Client: The target is 3-deoxy-manno-octulosonate cytidylyltransferase from the Bacteroidota/Chlorobiota group, and the binder is a 73-residue minibinder.

Target sequence: MRYIAVIPSRMESKRLPGKPLKKIGNKSMIQRVYEQSIKCERFEKVIVATDNDEIKKHVESFGEVVLTSSNPINGTERVSEALNKINISYDYVVNIQGDEPFIKKNQIDALLNICNGENQICSLVKKTPYNQELRKNSIIKVVMDKNKYALYFSRNIIPTNNENAVYYKHIGLYAFKKNTIKKITELSKSELEKIESLEQLRWLENNYKIKLAITEEDTFGIDTEEDLIKANKIVLNN

Starting design: QAVLTDEQFDRLIDLMFDYRDNPAQREEARQALYDFYREVFGDEDGDGSDEDLEADFEEWLSLFREFFGLDDQ

The two are predicted to dock like this:
């Protein structure tokens, strides 16, 4: 199997304007994500996809980048557009979030291990006992069948609140089989997607299966100025 | 201003995830974070005491816990 990674990146961010160029220590957020991603030697290529010339020029100093239009409304669409512009043979593409500077090779490997040519869409979950943090709307819970295909994703607690129950927290790292990403980006927003504000529900509602792997490690993204300040206090010892 | 090398940044990531994701071994993971902190941010000339270094580490670790939303008070 041939794997590639695409890191969508744009200057516009409602919660943290200019996010890709913000520094974590002495390197930009996008540089941190890129450098962590290339540690996965199973990728034949890692490419940044952006609509912004400043980001493109910045990335050219350390990595590979392709310029996309401003038309994509989300990272999935930007990755799909980038794939149309590159002439690279691949079986799976991984969408690596441009705000995940702490992503680890082990998390990527867990995902790639289920990218076997049979699965159209792959993602990760972390098994966790009930805790109060799971009630946060920012944490996405997943229920899956016996074959580890997703049944549903929700910002609410699922399954029902049972203190003996084990929960699965969604880890927002996706792999798409070649051509699947193009097909799913052509789908219209679905009803459950609108209600939950979860793009993956559009795919489930259109009968695309999402295969899940269980990982021992969670991710951590940088979403706000407060997140960035805290990350730098840790990295710089301030 | 301390600037982590690439190797130190990678080590920090591994130690952060071990501490957050392995609560059963948290004391061992905490000790590894302290050893990292002392090695990387510790003062060469020793103008602070071991107690000052531990106090600085505890403040640093509290930022870390807050950053990850850890509630082990």
């Amino acid at each position: 199997m041939r794997y590639i990674a695409v890191i969508p990146s744009r200057m516009e961010s409602k919660r943290l304007p200019g996010k890709p160029l913000k520094k974590i220590g002495n390197k930009s957020m996008i540089q941190r994500v890129y450098e962590q991603s290339i540690k996965c030697e199973r990728f034949e290529k890692v490419i940044v996809a952006t609509d912004n010339d400043e980001i493109k020029k910045h990335v050219e100093s350390f990595g590979e980048v392709v310029l996309t239009s401003s038309n994509p409304i989300n990272g999935t669409e930007r990755v799909s557009e980038a794939l149309n512009k590159i002439n690279i043979s691949y079986d799976y593409v991984v969408n690596i979030q441009g705000d995940e500077p702490f992503i680890k090779k082990n998390q990527i490997d867990a995902l790639l291990n289920i990218c076997n040519g049979e699965n159209q869409i792959c993602s990760l979950v972390k098994k966790t006992p009930y805790n109060q943090e799971l009630r946060k709307n920012s944490i996405i819970k997943v229920v899956m069948d016996k074959n580890k295909y997703a049944l549903y994703f929700s910002r609410n607690i699922i399954p029902t609140n049972n203190e003996n129950a084990v929960y699965y927290k969604h880890i927002g790292l996706y792999a798409f089989k070649k051509n699947t990403i193009k097909k799913i980006t052509e789908l219209s927003k679905s009803e459950l997607e609108k209600i939950e504000s979860l793009e993956q529900l559009r795919w489930l509602e259109n009968n695309y299966k999402i295969k899940l792997a269980i990982t021992e490690e969670d991710t951590f993204g940088i979403d706000t100025e407060e997140d960035l300040i805290k990350a730098n206090k840790i990295v710089l010892n301030n | 201003q301390a600037v982590l090398t690439d190797e130190q940044f990678d080590r920090l990531i591994d130690l952060m995830f071990d501490y957050r994701d392995n609560p059963a071994q948290r004391e061992e993971a905490r000790q590894a974070l302290y050893d990292f902190y002392r090695e990387v941010f510790g003062d060469e000339d020793g103008d602070g005491s071991d107690e000052d270094l531990e106090a600085d580490f505890e403040e640093w670790l509290s930022l870390f816990r807050e950053f990850f939303g850890l509630d082990d008070q």

How does the design sit?

Consultant: Its first helix lays Phe9, Ile13, Met16 and Phe17 against the target's Phe102, while Asp6, Asp10, Asp14 and Asp21 pair with target lysines. The second helix meets the target's Asn237, and the third brings Trp60, Phe64 and Phe67 onto the target's Ile234. All structures and binding effects here are computed estimates that experiments would have to confirm. Each step makes swaps in the template, the best design so far.

Client: Does F9Y/F64H reduce the binder's hold on the target?

Consultant: Yes, the predicted hold drops sharply, and no reliable pose emerges. In the template, Phe9 packs against the target's Arg32 and Phe102, and Phe64 against Ile234. Both swaps add polarity to greasy contacts, which may be costly, but their effects can't be separated.

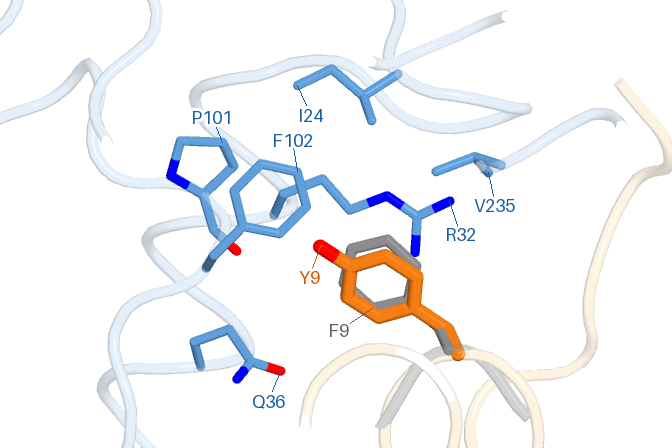
F9Y overlaid on the template's pose near target Arg32 and Phe102, with the old side chain gray, the new one orange and target residues blue. Here and below, any dashes link polar atoms that lie close in one sampled model; only those that persist from model to model count as bonds in the text.

Client: What is your verdict on Y37F/F64Y: help, hindrance or neither?

Consultant: A large hindrance, as modelled. Without its hydroxyl, binder position 37 loses its hydrogen bond to the target's Asn237 and rests on Leu236, as do the binder's Phe41 and Trp60. Tyr64 still touches Ile234, though its added hydroxyl may suit that nonpolar partner poorly.

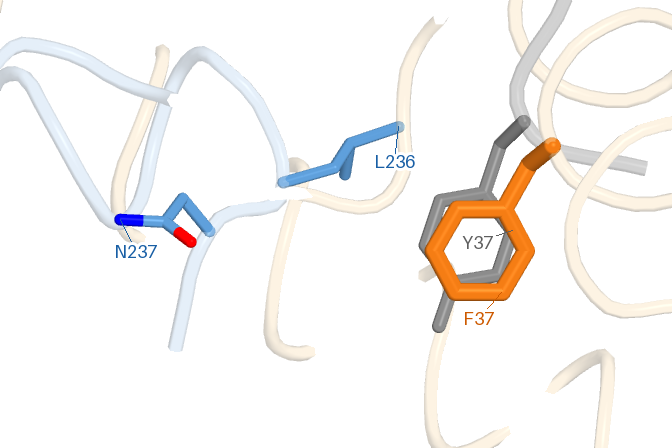
Y37F beside target Leu236 and Asn237.

Client: Would D14Q/Y37S make a stronger or weaker binder?

Consultant: Much weaker, by prediction. Gln14 trades a salt bridge to the target's Lys104 for hydrogen bonds to Lys104 and Glu217. Ser37 has a hydroxyl but seems too short to reach Asn237, and makes no lasting contact.

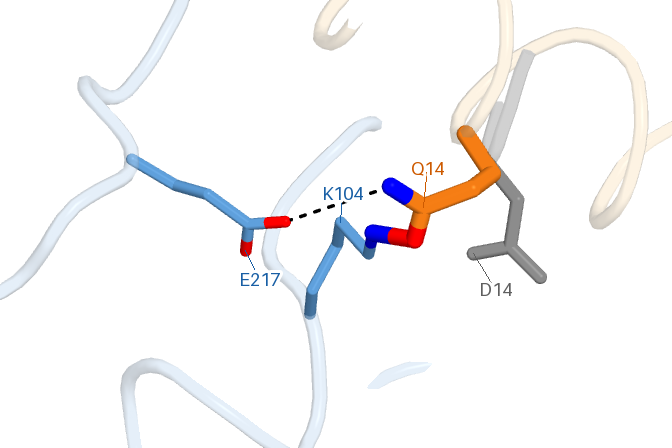
D14Q with target Lys104 and Glu217.

Client: Up, down or flat: binding after L12N/Y37F?

Consultant: Far down in the model. The binder's Leu12 covered the target's Val235, whereas polar Asn12 lies against Leu236, and Phe37 finds no steady partner. Each replacement of Tyr37 has fared badly, suggesting its reach and hydroxyl both matter, though another swap was always present.

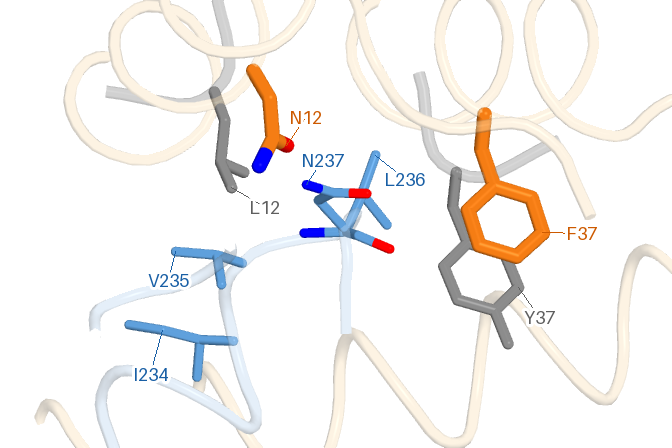
L12N/Y37F near target Val235, Leu236 and Asn237.

Client: Does D21V/F68D strengthen binding?

Consultant: No, predicted binding stays about the same. Val21 gives up the salt bridge to the target's Lys126 and leans on Glu216. Asp68 leaves the target's Phe220, but the binder's Met16 now touches that ring, perhaps compensating. The template stays.

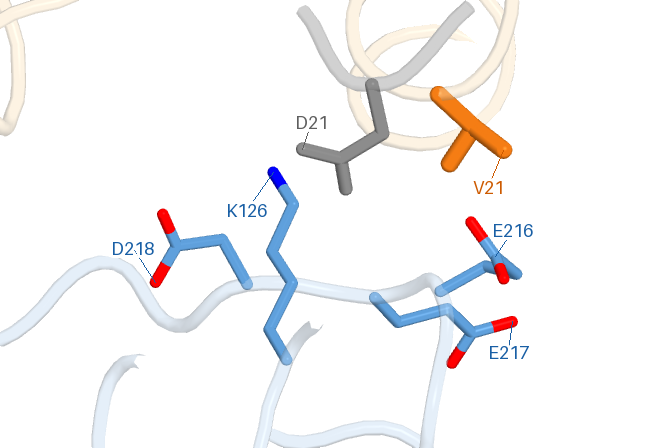
D21V near target Lys126 and Glu216.

Client: Does D21P/L63I loosen the hold?

Consultant: No, the computed hold is about unchanged, so neither swap is kept. Pro21 has no regular target contact, again suggesting that the bridge to Lys126 is dispensable. Ile63 keeps leucine's contact with the target's Lys233 and adds Lys230.

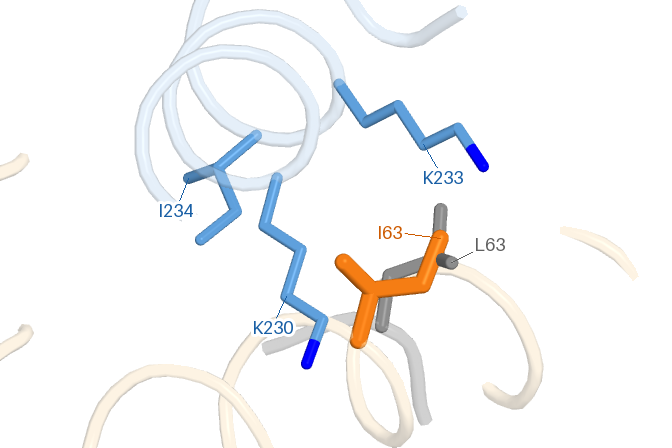
L63I beside target Lys230 and Lys233.

Client: Is F17H/F64L a help, a hindrance or neither?

Consultant: A predicted help, and both swaps enter the template. Phe17 only packed, against the target's Phe102, Lys104 and Glu217. His17 packs on Lys104 and Phe220 and hydrogen-bonds to the backbone of Phe102 and Asp218, as its ring nitrogens allow. Leu64 keeps the contact with Ile234 using a smaller nonpolar side chain. Either swap could supply the gain.

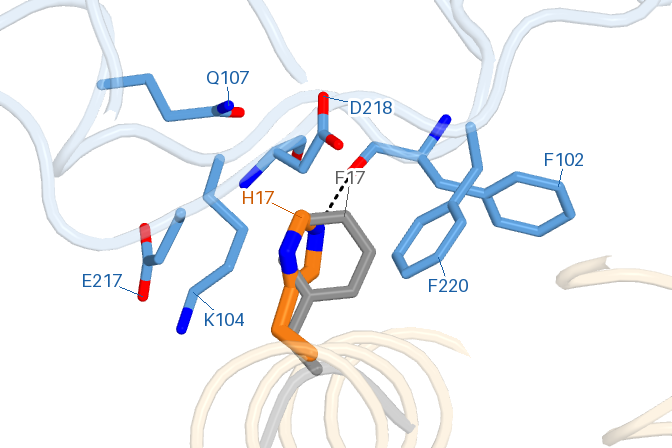
F17H among target Phe102, Lys104, Asp218 and Phe220.

Client: Stronger or weaker with R20W/E66L?

Consultant: Far weaker, the prediction says. The binder's Arg20 formed a salt bridge with the target's Asp218 and a hydrogen bond to the Thr219 backbone; Trp20 retains only the packing on Phe220. Leu66 merely grazes the target's Lys230, which Glu66 paired with. Losing these charge pairs is a plausible cause.

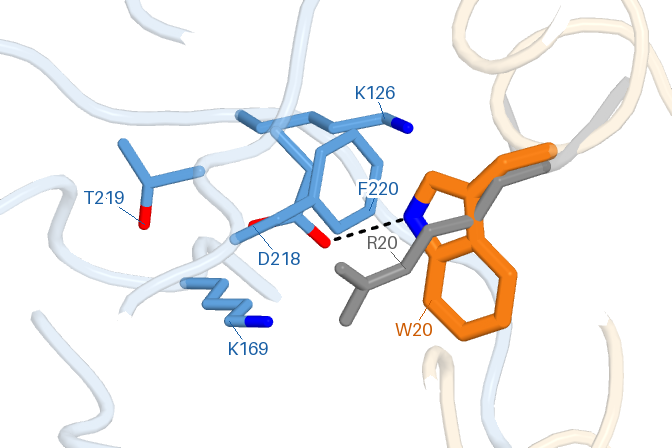
R20W near target Asp218, Thr219 and Phe220.

Client: Is binding up, down or flat after I13M/D21E?

Consultant: Steeply down as computed, with no dependable pose. The binder's Ile13 fitted against the target's Gln36, Phe102 and Lys104, where flexible methionine may fit less well. Position 21 has tolerated other swaps, which points toward Met13, although a longer acid near the target's Glu217 and Asp218 could also hurt.

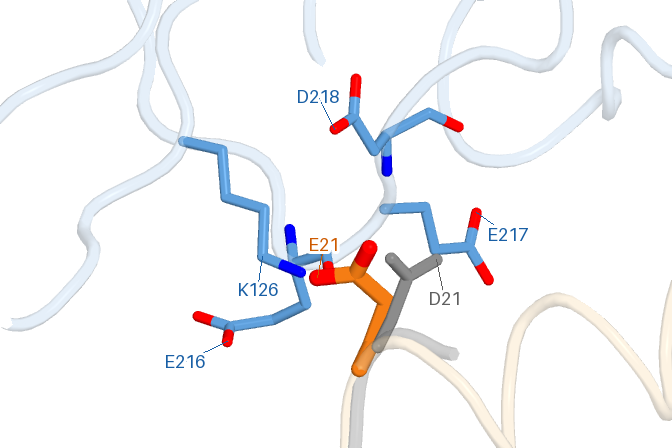
D21E overlaid on the template's pose near target Lys126, Glu217 and Asp218.

Client: Does M16F/E66W improve binding?

Consultant: No, predicted binding gets much weaker, and the binder's placement is uncertain. Met16 lay against the target's Phe102 and Phe220, where a rigid ring may be harder to accommodate. Trp66 also removes the charge that paired with Lys230.

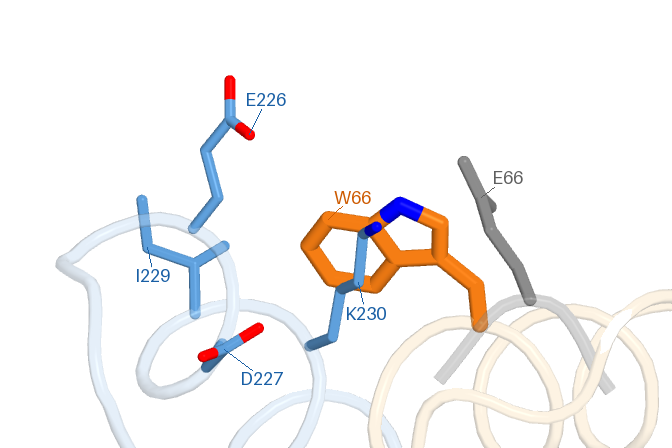
E66W overlaid on the template's pose near target Asp227 and Lys230.

Client: Does D10S/W60D weaken the hold?

Consultant: Yes, greatly in the model, which settles on no credible pose. Ser10 cannot keep aspartate's salt bridge to the target's Lys39. Trp60 packed on the target's Ile234 and Asn237 and donated a hydrogen bond to the Ile234 backbone; a small, charged aspartate is ill suited to either job.

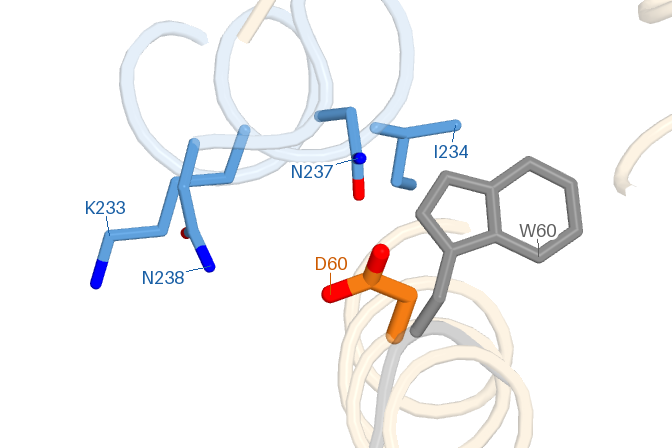
W60D overlaid on the template's pose near target Ile234 and Asn237.

Client: Your verdict on F9D/I13M?

Consultant: A severe predicted hindrance, again without a trustworthy pose. The template's Phe9 nestles among the target's Ile24, Arg32, Phe102 and Val235. Despite the arginine, that mostly nonpolar patch probably disfavors a charge. Met13 shares the suspicion, having appeared in another poor variant.

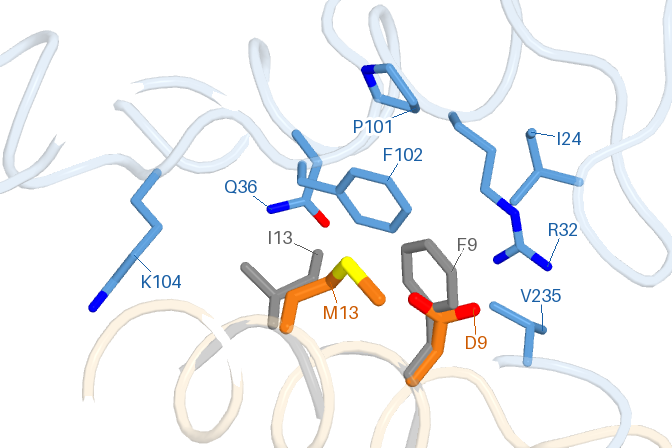
F9D/I13M overlaid on the template's pose near target Ile24, Arg32, Phe102 and Val235.

Client: Would L4Y/F9N give a stronger or weaker binder?

Consultant: One expected to be much weaker, and posed differently. Leu4 and Phe9 both touched the target's Val235. Now Tyr4 hydrogen-bonds to the backbone of Lys233, and Asn9 to that of Asn237. These bonds belong to another arrangement and apparently don't repay the lost packing.

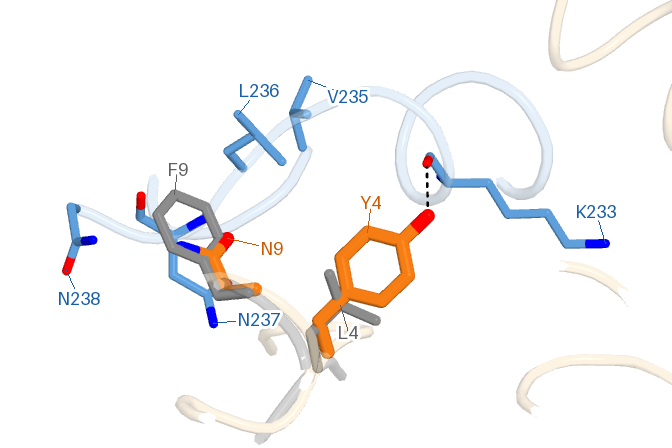
L4Y/F9N near target Lys233, Leu236 and Asn237, with the old binder overlaid on the new pose.

Client: Up, down or flat for F9R/F68N?

Consultant: Well down by prediction, with the pose changed again. Arg9 and Asn68 both lie against the target's Leu236, having left Phe102 and Phe220 respectively, and Asn68 bonds to the Ile234 backbone. Position 68 tolerated aspartate earlier, so losing Phe9 is the likelier cause.

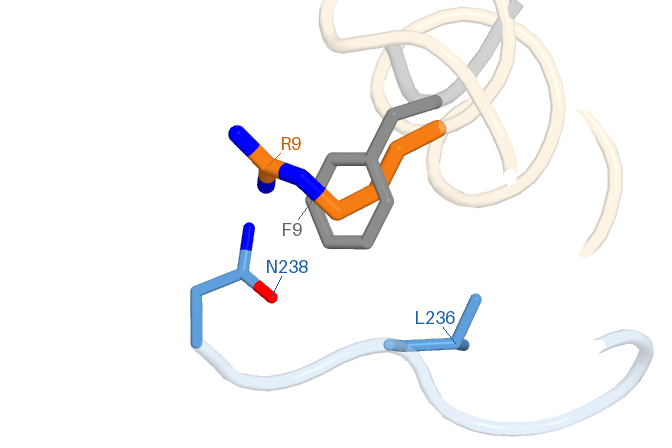
F9R near target Leu236 and Asn238, with the old binder overlaid on the new pose.

Client: Does F41Y/F67M strengthen binding?

Consultant: No, modelled binding gets weaker. Tyr41 stays on the target's Asn237 and adds hydrogen bonds to the backbone of Ile234 and Val235. But Phe67 spanned the target's Phe102, Phe220, Ile222, Lys230, Ala231 and Ile234, and Met67 keeps only Ala231 and Ile234. The broad ring seems to fill this hollow better.

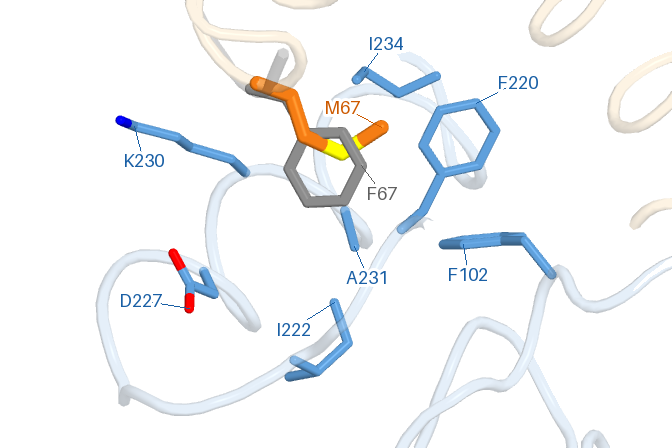
F67M among target Phe102, Phe220, Ile222, Ala231 and Ile234.

Client: Does H17F/D21S reduce the hold?

Consultant: No, the predicted hold is comparable, and the template stands. Phe17 packs on the target's Phe102 and Lys104 without histidine's backbone bonds, while Ser21 drops the Lys126 bridge and only brushes Glu216 and Glu217. His17 therefore looks optional, hinting that Leu64 mattered in the earlier gain, though Ser21 clouds the comparison.

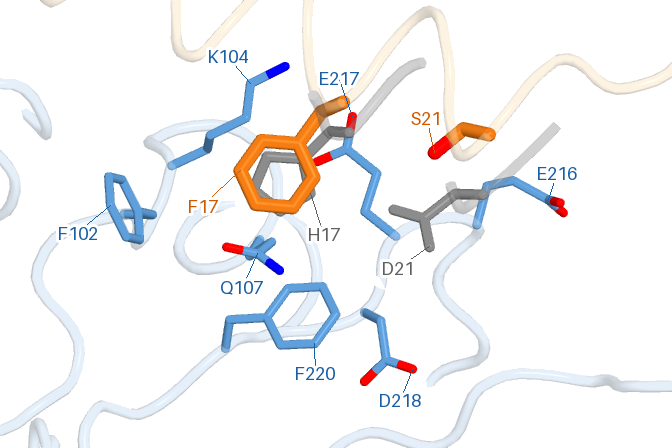
H17F/D21S near target Phe102, Lys104, Glu216 and Glu217.

Client: Help, hindrance or neither: D14N/L64Y?

Consultant: A major hindrance, as computed. Asn14 reduces the salt bridge with the target's Lys104 to a hydrogen bond. Tyr64 still meets Ile234, but the binder's Phe67 loses Phe102 and Phe220, so the larger, more polar side chain may disturb nearby packing. Both tyrosine here and an uncharged position 14 have featured in earlier losses.

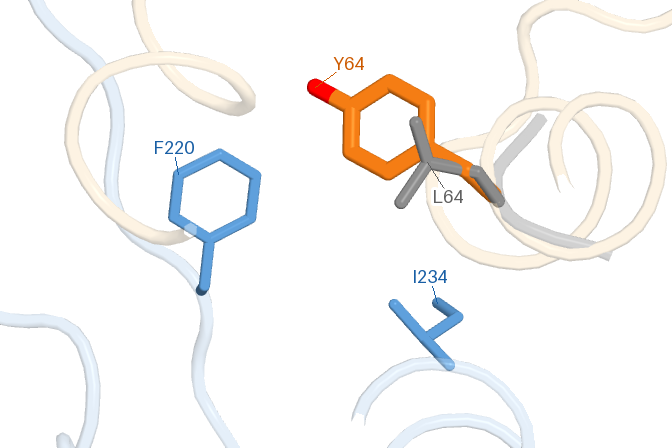
L64Y near target Phe220 and Ile234.

Client: Stronger or weaker after L63V/F68M?

Consultant: Stronger, by prediction, and both swaps are kept. Leu63 touched the target's Lys233; compact Val63 also meets Lys230 and Ile234. Met68 preserves the packing on Phe220, and the binder's Leu12 gains Ile234. Arg20 exchanges its salt bridge with Asp218 for a bond to that residue's backbone. A snugger nonpolar fit is plausible, but neither swap is tested alone.

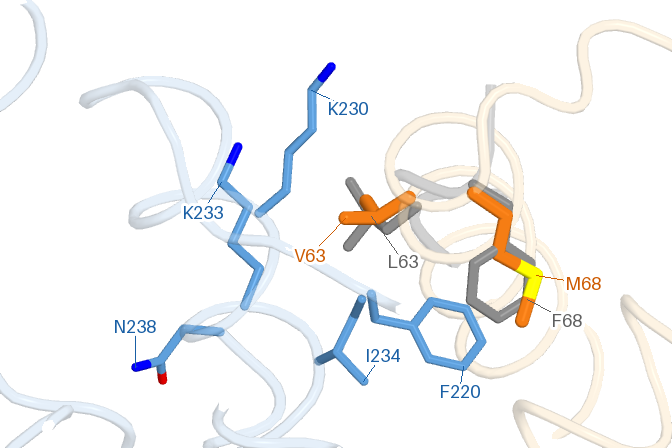
L63V/F68M near target Phe220, Lys230, Lys233 and Ile234.

Client: Which design comes out best, and what does this target want?

Consultant: The one carrying F17H/L63V/F64L/F68M, predicted to bind far better than the start, with a confidently modelled interface.

Final sequence: QAVLTDEQFDRLIDLMHDYRDNPAQREEARQALYDFYREVFGDEDGDGSDEDLEADFEEWLSVLREFMGLDDQ

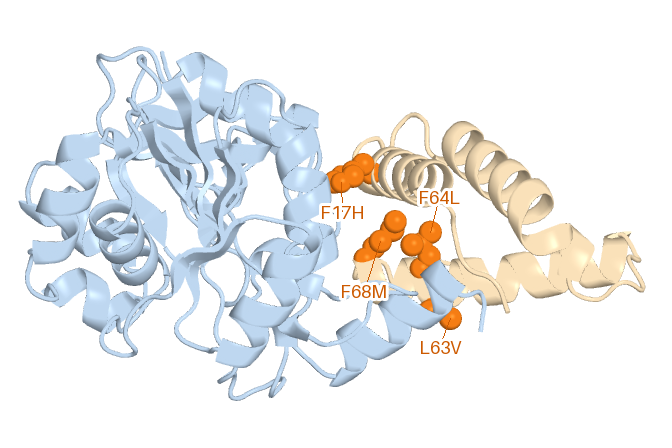
The final complex, with the target pale blue, the binder pale orange and side chains that differ from the start as orange spheres.

Consultant: The predictions favor a nonpolar core over the target's Phe102, Phe220 and Ile234. On the binder, that means phenylalanine at 9 and 67, isoleucine at 13, methionine at 16 and tryptophan at 60, supported by Leu12, Val63, Leu64 and Met68. Around it, they favor Tyr37 bonding to the target's Asn237, Arg20 reaching the backbone of Asp218 and Thr219, and acids at 10, 14 and 66 facing target lysines.

Binder position 17 accepts histidine or phenylalanine, and 21 and 68 tolerate several kinds of side chain. The predictions disfavor polar or charged residues at 9, polar rings at 64, and removing the aromatic side chains at 37, 60 or 67. Because the swaps came in pairs, each single-position preference remains an inference.